The starting design is an antibody Fv modelled against the molybdopterin synthase sulfur carrier subunit from Agaricomycetes.

Target sequence: MSITPQHTTEITVLYFAGASTATGLSSQQIQLPAPPSEPFKLSQLSALLVSLHPATNISKVLETSQWSVDAEMVDDPNAVVLKGGEEVAIIPPVSGG

Starting design: VH: QVQLQESGPGLVKPSETLSLTCTVSGFSISSRRIHWVRQAPGKGLEWLGVIRKSGKTNYNTPFTSRLTISVDTSKNQFSLKLSSVTAADTAVYYCARPLTRNSDHWGQGTLVTVSS VL: EIVLTQSPDFQSVTPKEKVTITCRASQSVRVALHWYQQKPDQSPKLLIKHAEFLMSGIPSRFSGSGSGTDFTLTINSLEAEDAATYYCQQSFNSSETFGQGTKLEIK

Predicted structure:
């Protein structure tokens, strides 16, 4: 087994409800595409997740989902920079939503 | 690695201000939020408030007029001040970094008794 | 303001039996509901985050379920060391409140 030194550009994504159903996963380790000149924002994660799950309806689930980063609910995904090491939860509507 | 430790006086007189410090190590205080929680003897956990990475605070509604949570980044310390205390404020006070990826982190708690 | 109401407040239980504790939220918290264990004279310990994710090092006899307003913590084969007070906590809004607690004692 090869152990690669961990750079901090990897995040963990947690999937719930419709997001878990769409992807077939409860969690996923994801490498951020990180050119050093621009930070990766949480708002860009939707497109990345869609590209990683192309034969699914994840994009529709993400449209109605809220996000949490390290268990803090996010108001504006454009205001959050992902640096690696974060735990990002996709929080879809469940009841009444 | 990650450690949180509460400190402050164990006895505070009624009407005075309770003042506590949470000293942290093993993480940058600018990278995580810190919560304060208390527990009166024999009672349940009561969330007091949070200071976020941005420095923004949110307080539990009954405490909004009496509670101040702050941070001193040069000392890796968070502070709690609760003004105009009564016997009802007697409790064990915790600082915590809950809901981390692998584990939560709580201080051991410090008992504050409000008594004349 | 989101109020969390646990049931029961108190339960005396026999080892190896299944124990179920419920938490009801006054409004939806989706899956932003977490379970803590607190033994006497100890700090609380997180057992389950986001309704169903078991924390590392927590025995598999613990499980969580639910979403929205109704949540359940289950201990499938109670052990004596599980005697403790259990709390639910929500993190859905800026006021991250706890339930009132459920105390489990061993018969």
């Amino acid at each position: 087994m090869s152990i690669t030194p961990q750079h901090t550009t990897e995040i963990t994504v947690l999937y719930f409800a419709g997001a878990s159903t769409a992807t077939g996963l409860s969690s996923q380790q994801i490498q951020l595409p990180a050119p050093p000149s621009e930070p990766f924002k949480l708002s860009q994660l939707s497109a990345l997740l869609v590209s990683l799950h192309p034969a699914t309806n994840i994009s529709k689930v993400l449209e109605t989902s809220q996000w949490s980063v390290d268990a803090e609910m996010v108001d504006d995904p454009n205001a959050v920079v992902l640096k690696g090491g974060e735990e990002v939860a996709i929080i879809p509507p469940v009841s009444g939503g | 690695q990650v450690q949180l430790q509460e400190s402050g006086p164990g006895l505070v007189k009624p009407s005075e201000t309770l003042s506590l410090t949470c000293t942290v190590s093993g993480f940058s205080i600018s990278s995580r939020r810190i919560h304060w929680v208390r527990q009166a003897p024999g009672k349940g956990l009561e969330w007091l408030g949070v200071i976020r990475k941005s420095g923004k605070t949110n307080y539990n509604t009954p405490f909004t007029s009496r509670l101040t949570i702050s941070v001193d980044t040069s000392k890796n310390q968070f502070s709690l001040k609760l003004s105009s205390v009564t016997a009802a404020d007697t409790a064990v006070y915790y600082c915590a970094r809950p809901l981390t990826r692998n584990s939560d982190h709580w201080g051991q708690g410090t008992l504050v008794t409000v008594s004349s | 303001e989101i109020v969390l109401t646990q049931s029961p407040d108190f339960q005396s239980v026999t080892p190896k039996e299944k124990v179920t504790i419920t938490c009801r939220a006054s409004q939806s918290v989706r899956v932003a509901l977490h379970w803590y264990q607190q033994k006497p004279d100890q700090s609380p310990k997180l057992l389950i985050k986001h309704a169903e994710f078991l924390m590392s090092g927590i025995p598999s006899r613990f499980s969580g379920s639910g979403s929205g307003t109704d949540f359940t913590l289950t201990i499938n084969s109670l052990e004596a060391e599980d005697a403790a007070t259990y709390y639910c906590q929500q993190s859905f809004n800026s006021s991250e409140t706890f339930g009132q607690g459920t105390k489990l004692e061993i018969k």

All structures here, and all verdicts on whether binding improves, are computed rather than measured. Residues are numbered sequentially along each chain.

The heavy chain faces an acidic loop, where heavy-chain R32 and R52 form salt bridges with target D70 and E72, and heavy-chain R33 hydrogen-bonds to the backbone. The light chain covers a more hydrophobic surface around target L14, F16 and I91. Light-chain R30 lies along target I91 to V94, and light-chain K49 pairs with target E87. Each candidate is made from the running best, initially this design.

## Candidate 1

With light-chain K49F + H50T + F53W, the antibody is predicted to bind far more loosely. The original residues supply the salt bridge to target E87 and packing on target L14, F16, S26 and A89. The candidate cannot be placed reliably, so lost charge pairing and altered ring sizes are only possible causes.

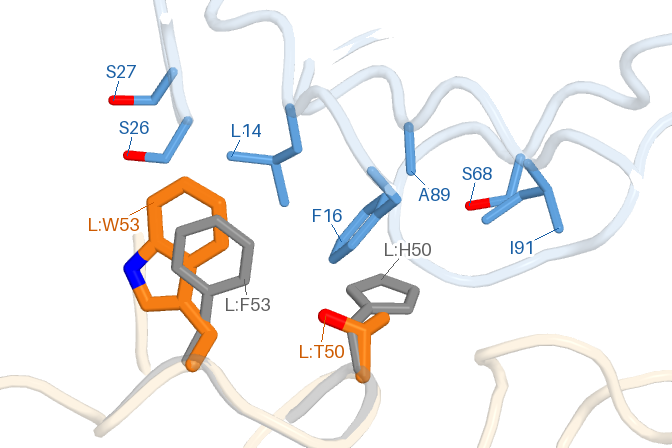
Light-chain F53W and H50T are laid onto the earlier pose near target L14, F16 and A89, with old side chains gray, new ones orange and target residues blue. Throughout, dashed lines are the polar contacts of just the one model drawn; a bond that most other predictions lack is treated as absent in the text.

## Candidate 2

In this model, light-chain S28T + R30W + E52V appears to leave the antibody much worse at binding. Light-chain S28 and E52 only graze the target, whereas light-chain R30 hydrogen-bonds to target Q66 and the I91 backbone. Tryptophan probably cannot reproduce those bonds, though there is no dependable structure to check.

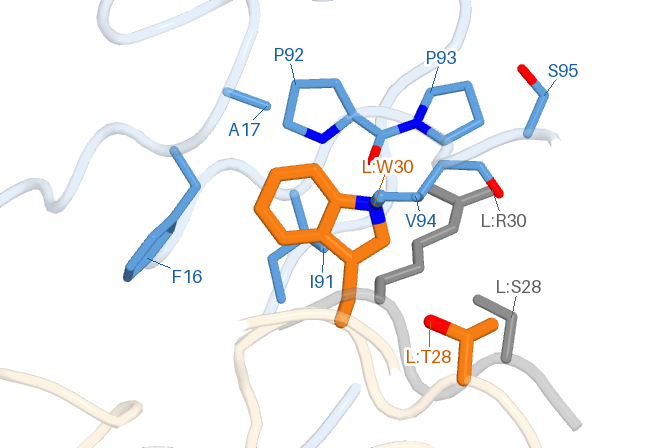
Light-chain R30W and S28T are shown with target F16 and I91 to S95.

## Candidate 3

Given heavy-chain R32Y + light-chain R30I + light-chain S95L, predicted binding drops steeply. Two arginines go at once, one paired with target D70 and the other bonded to target Q66 and I91, while the serine has no steady contact. No convincing pose emerges, and either arginine could be responsible.

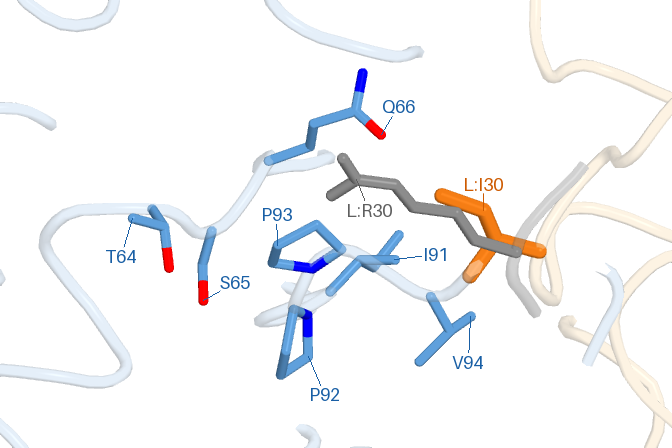
Light-chain R30I is shown beside target Q66 and I91 to V94.

## Candidate 4

Heavy-chain R101K + light-chain R30F + light-chain F53Q is expected to loosen binding greatly. In the running best, heavy-chain R101 bonds to the backbone of target G85, and light-chain F53 rests on target L14, F16 and S26. Both change along with light-chain R30, and the resulting placement is too uncertain to separate their effects.

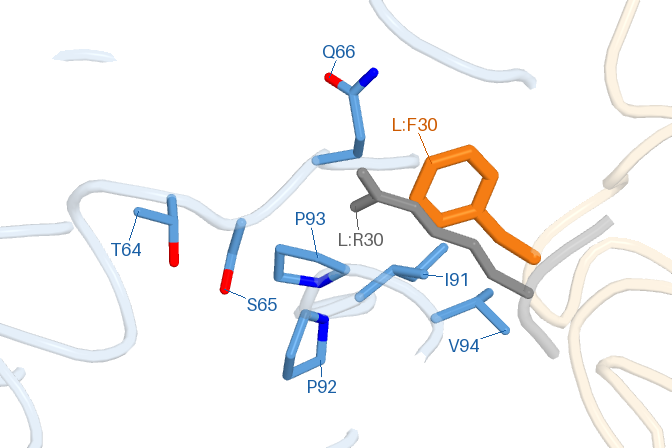
Light-chain R30F appears with target T64 to Q66 and I91 to V94.

## Candidate 5

Light-chain F53M appears to make the modelled antibody better at binding. Phenylalanine touches target L14, F16 and S26, while methionine keeps only L14. The contacts alone do not explain the gain, but a flexible hydrophobic side chain may fit more easily than a rigid ring. This becomes the running best.

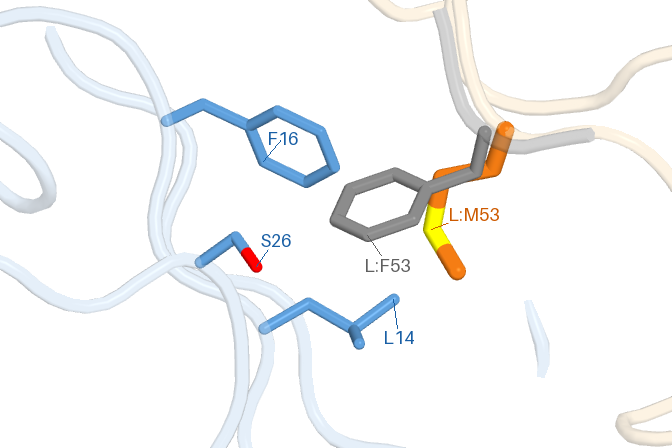
Light-chain F53M is shown with target L14, F16 and S26.

## Candidate 6

Computed binding falls sharply with light-chain S28Q + R30I. The serine merely brushes target V94 and G97, so suspicion falls on the arginine, whose side-chain hydrogen bonds isoleucine cannot make. Without a trustworthy pose, that remains an inference.

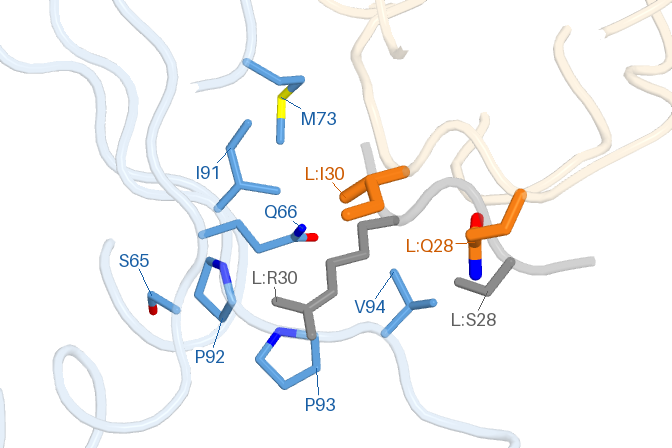
Light-chain R30I and S28Q appear near target Q66, M73 and I91 to V94.

## Candidate 7

With light-chain H50K alone, the antibody is predicted to hold the target far more loosely. Histidine sits against target F16 and A71, and the lysine version finds no reliable placement. A compact ring plausibly suits this nonpolar spot better than a long, charged side chain.

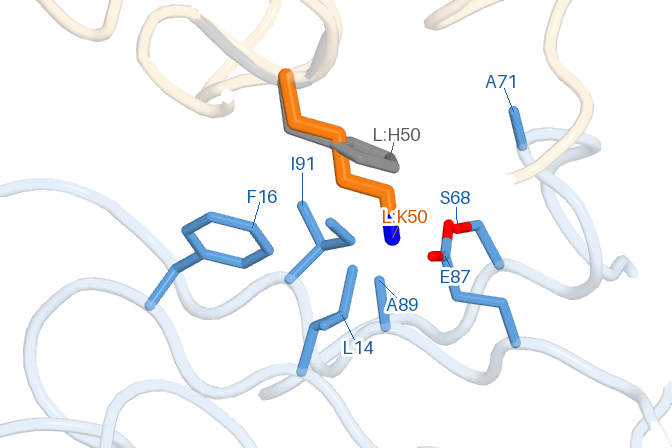
Light-chain H50K is laid onto the earlier pose among target F16, A71, E87 and A89.

## Candidate 8

In the model, heavy-chain R32H + heavy-chain K56R + light-chain E96W leaves the antibody worse at binding. Heavy-chain R56 gains a salt bridge to target D75, and light-chain W96 skims target E72. However, target D70 loses both its salt bridge with heavy-chain R32 and its backbone bond with heavy-chain R33. Those losses seem to outweigh the new pairing.

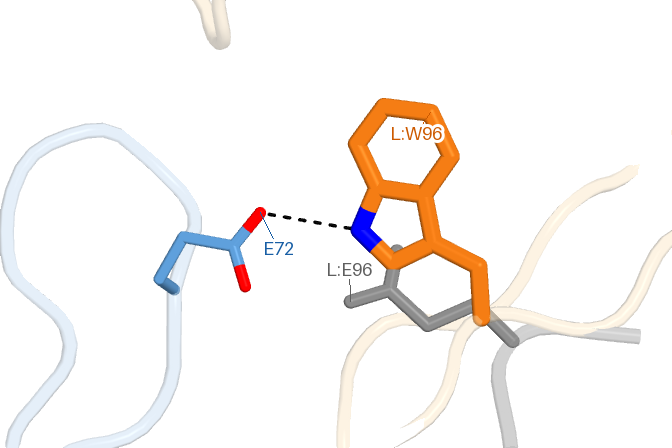
Light-chain E96W is shown with target E72.

## Candidate 9

Given light-chain R30M + M53L, expected binding drops a long way. Methionine approaches arginine's length but lacks the polar tip for bonding to target Q66 and I91. Leucine may also disturb the contact with target L14, and no credible pose is available to decide.

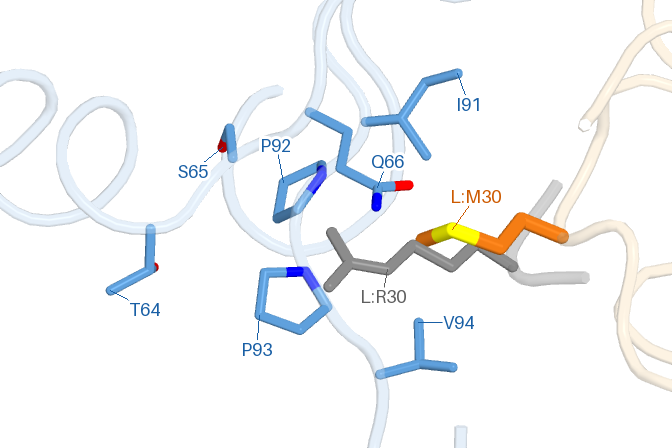
Light-chain R30M appears beside target Q66 and I91 to V94.

## Candidate 10

Heavy-chain R32A + heavy-chain R101N + light-chain K49L gives much looser predicted binding. The salt bridges to target D70 and E87 disappear, as does the bond that heavy-chain R101 makes to target T12 in the running best. Light-chain L49 finds target F16, but the pose shifts, costing heavy-chain R33 its salt bridge to target E72 and light-chain R30 its backbone bond to target I91. New packing apparently cannot repay these polar losses.

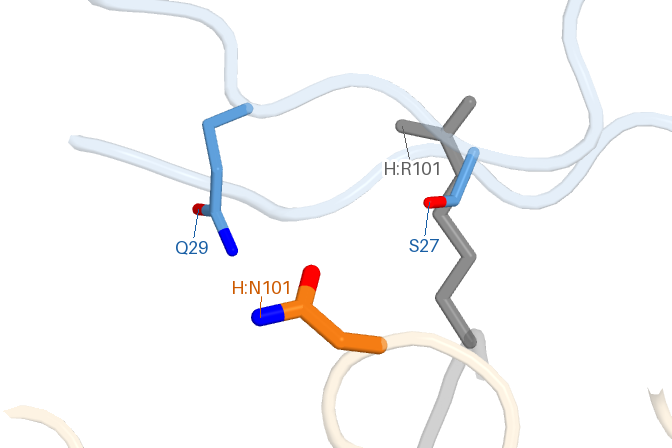
Heavy-chain R101N is shown near target S27 and Q29, with the old binder laid onto the new pose.

## Candidate 11

Heavy-chain R33K + light-chain R30M + light-chain V31I appears to leave the modelled antibody far poorer at binding. The replacements disturb residues touching target D70 and E72 on one side, and target F16, Q66 and I91 on the other. The complex is too uncertain to show which contacts survive.

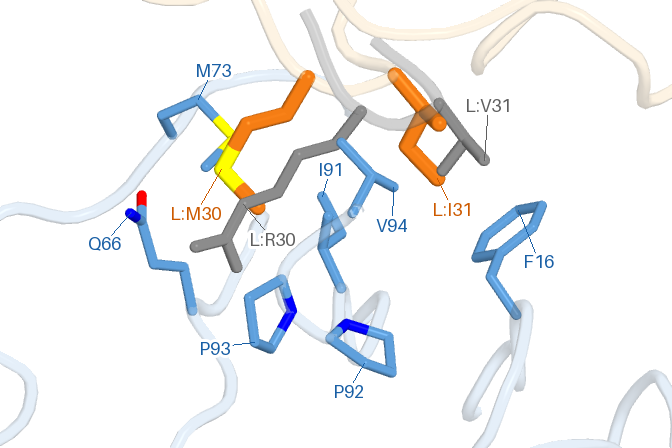
Light-chain R30M and V31I are drawn with target F16, Q66, M73 and I91.

## Candidate 12

Predicted binding declines heavily with heavy-chain R33S + light-chain R30L + light-chain S91T. Heavy-chain S33 trades the salt bridge with target E72 for a hydrogen bond, and light-chain T91 bonds to the backbone of target A71. Light-chain L30 still touches target I91, but loses both of arginine's hydrogen bonds and its packing on target Q66, P92 and P93. Light-chain F92 also leaves target Q66, making this stripped patch a likely cause.

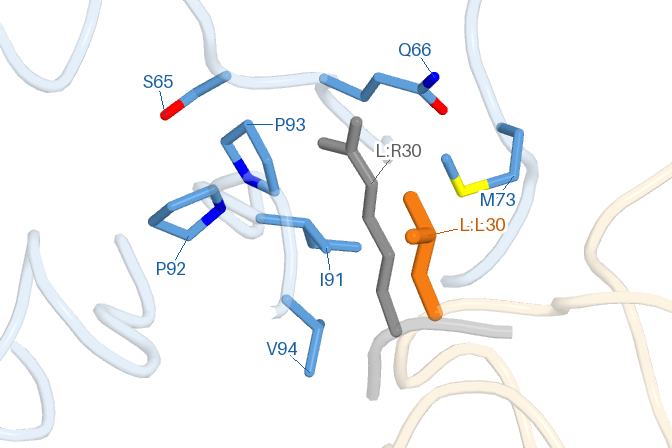
Light-chain R30L is shown with target Q66, M73 and I91 to V94.

## Candidate 13

With light-chain K49N, the antibody is computed to bind much more loosely. The shorter, neutral asparagine gives up the salt bridge to target E87. Light-chain M53 also loses target L14, which heavy-chain R101 now touches. This single replacement suggests that a framework charge can matter as much as a loop contact.

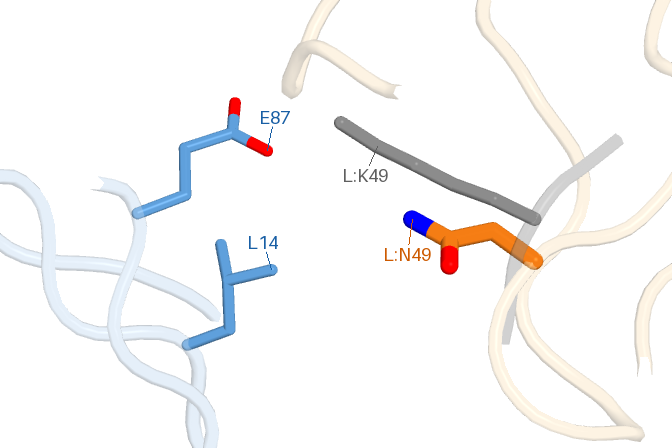
Light-chain K49N appears with target L14 and E87.

## Candidate 14

In this model, heavy-chain R33Y + light-chain R30Y + light-chain H50I makes binding far worse. Tyrosines displace two hydrogen-bonding arginines, and the ring against target F16 and A71 is removed. No pose is firm enough to assign the loss.

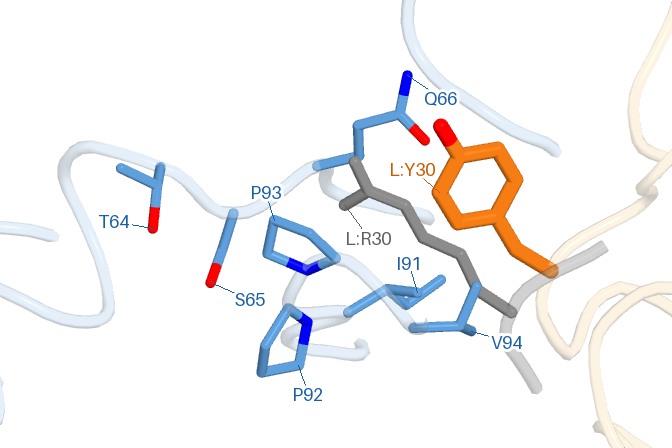
Light-chain R30Y is drawn beside target Q66 and I91 to V94.

## Candidate 15

Given heavy-chain L99G + light-chain A32M, predicted binding rises. Where alanine has no steady contact, methionine reaches target S68, A71, M73 and I91, probably filling unused space. Glycine sacrifices only a glancing touch on target D70, and heavy-chain R101 gains a backbone hydrogen bond with target E87, perhaps because its loop can adjust. Either replacement may contribute, and both join light-chain F53M in the running best.

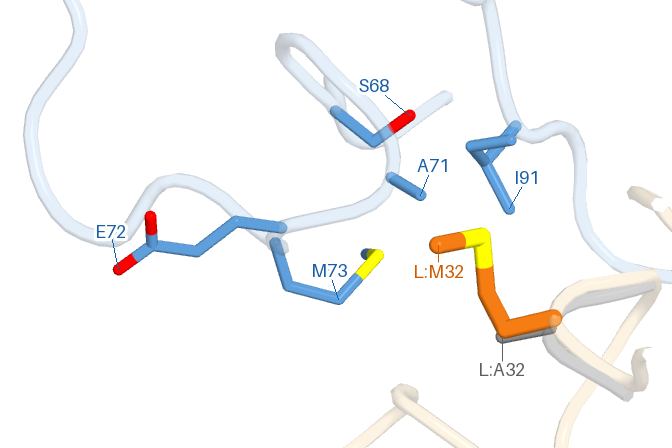
Light-chain A32M is shown among target S68, A71, M73 and I91.

## Candidate 16

With heavy-chain R33S + heavy-chain N102D + light-chain E96W, the antibody is predicted to bind more tightly. Serine gives up arginine's salt bridge and backbone bonds but hydrogen-bonds to target E72, as heavy-chain H35 now does too. Heavy-chain R32 and T100 gain packing on target D70 and E87 respectively, while light-chain M32 and S91 lose contacts with target A71.

The smaller residue may let the acidic loop settle differently, although heavy-chain D102 and light-chain W96, which make no steady contact, could act indirectly. All three are kept. Two of them also occur in rejected candidates (8 and 12), so a combination's outcome need not apply to each member.

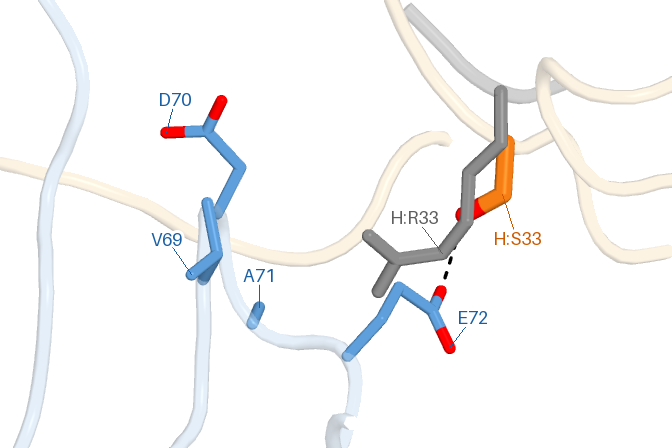
Heavy-chain R33S is shown against target V69, D70, A71 and E72.

## The resulting design

Candidate 16 is the overall best, with far better predicted binding than the start. It carries heavy-chain R33S + L99G + N102D and light-chain A32M + F53M + E96W.

Final design: VH: QVQLQESGPGLVKPSETLSLTCTVSGFSISSRSIHWVRQAPGKGLEWLGVIRKSGKTNYNTPFTSRLTISVDTSKNQFSLKLSSVTAADTAVYYCARPGTRDSDHWGQGTLVTVSS VL: EIVLTQSPDFQSVTPKEKVTITCRASQSVRVMLHWYQQKPDQSPKLLIKHAEMLMSGIPSRFSGSGSGTDFTLTINSLEAEDAATYYCQQSFNSSWTFGQGTKLEIK

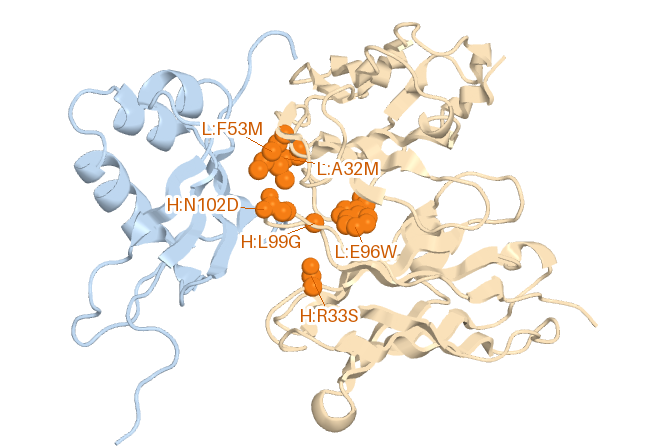
The whole final complex shows the target in pale blue and the binder in pale orange, with side chains that differ from the start as orange spheres.

## What the predictions favor

The predictions favor arginine at light-chain 30, where it combines packing along target I91 to P93 with hydrogen bonds to target Q66 and I91. Every candidate with an aliphatic or aromatic residue there fares far worse, although none changes that position alone. They also favor lysine at light-chain 49, opposite target E87.

On the hydrophobic surface, the preferred set is light-chain H50 against target F16, a flexible methionine at light-chain 53 against target L14, and another at light-chain 32 reaching target M73 and I91, the last tested only alongside heavy-chain G99. At the acidic loop, the best design keeps heavy-chain R32 on target D70 and meets target E72 with hydrogen bonds from heavy-chain S33 and H35.

The changes to avoid, by these predictions, are lysine at light-chain 50 and any trade of the polar contacts at light-chain 30, light-chain 49 or heavy-chain 32 for shorter or more hydrophobic side chains.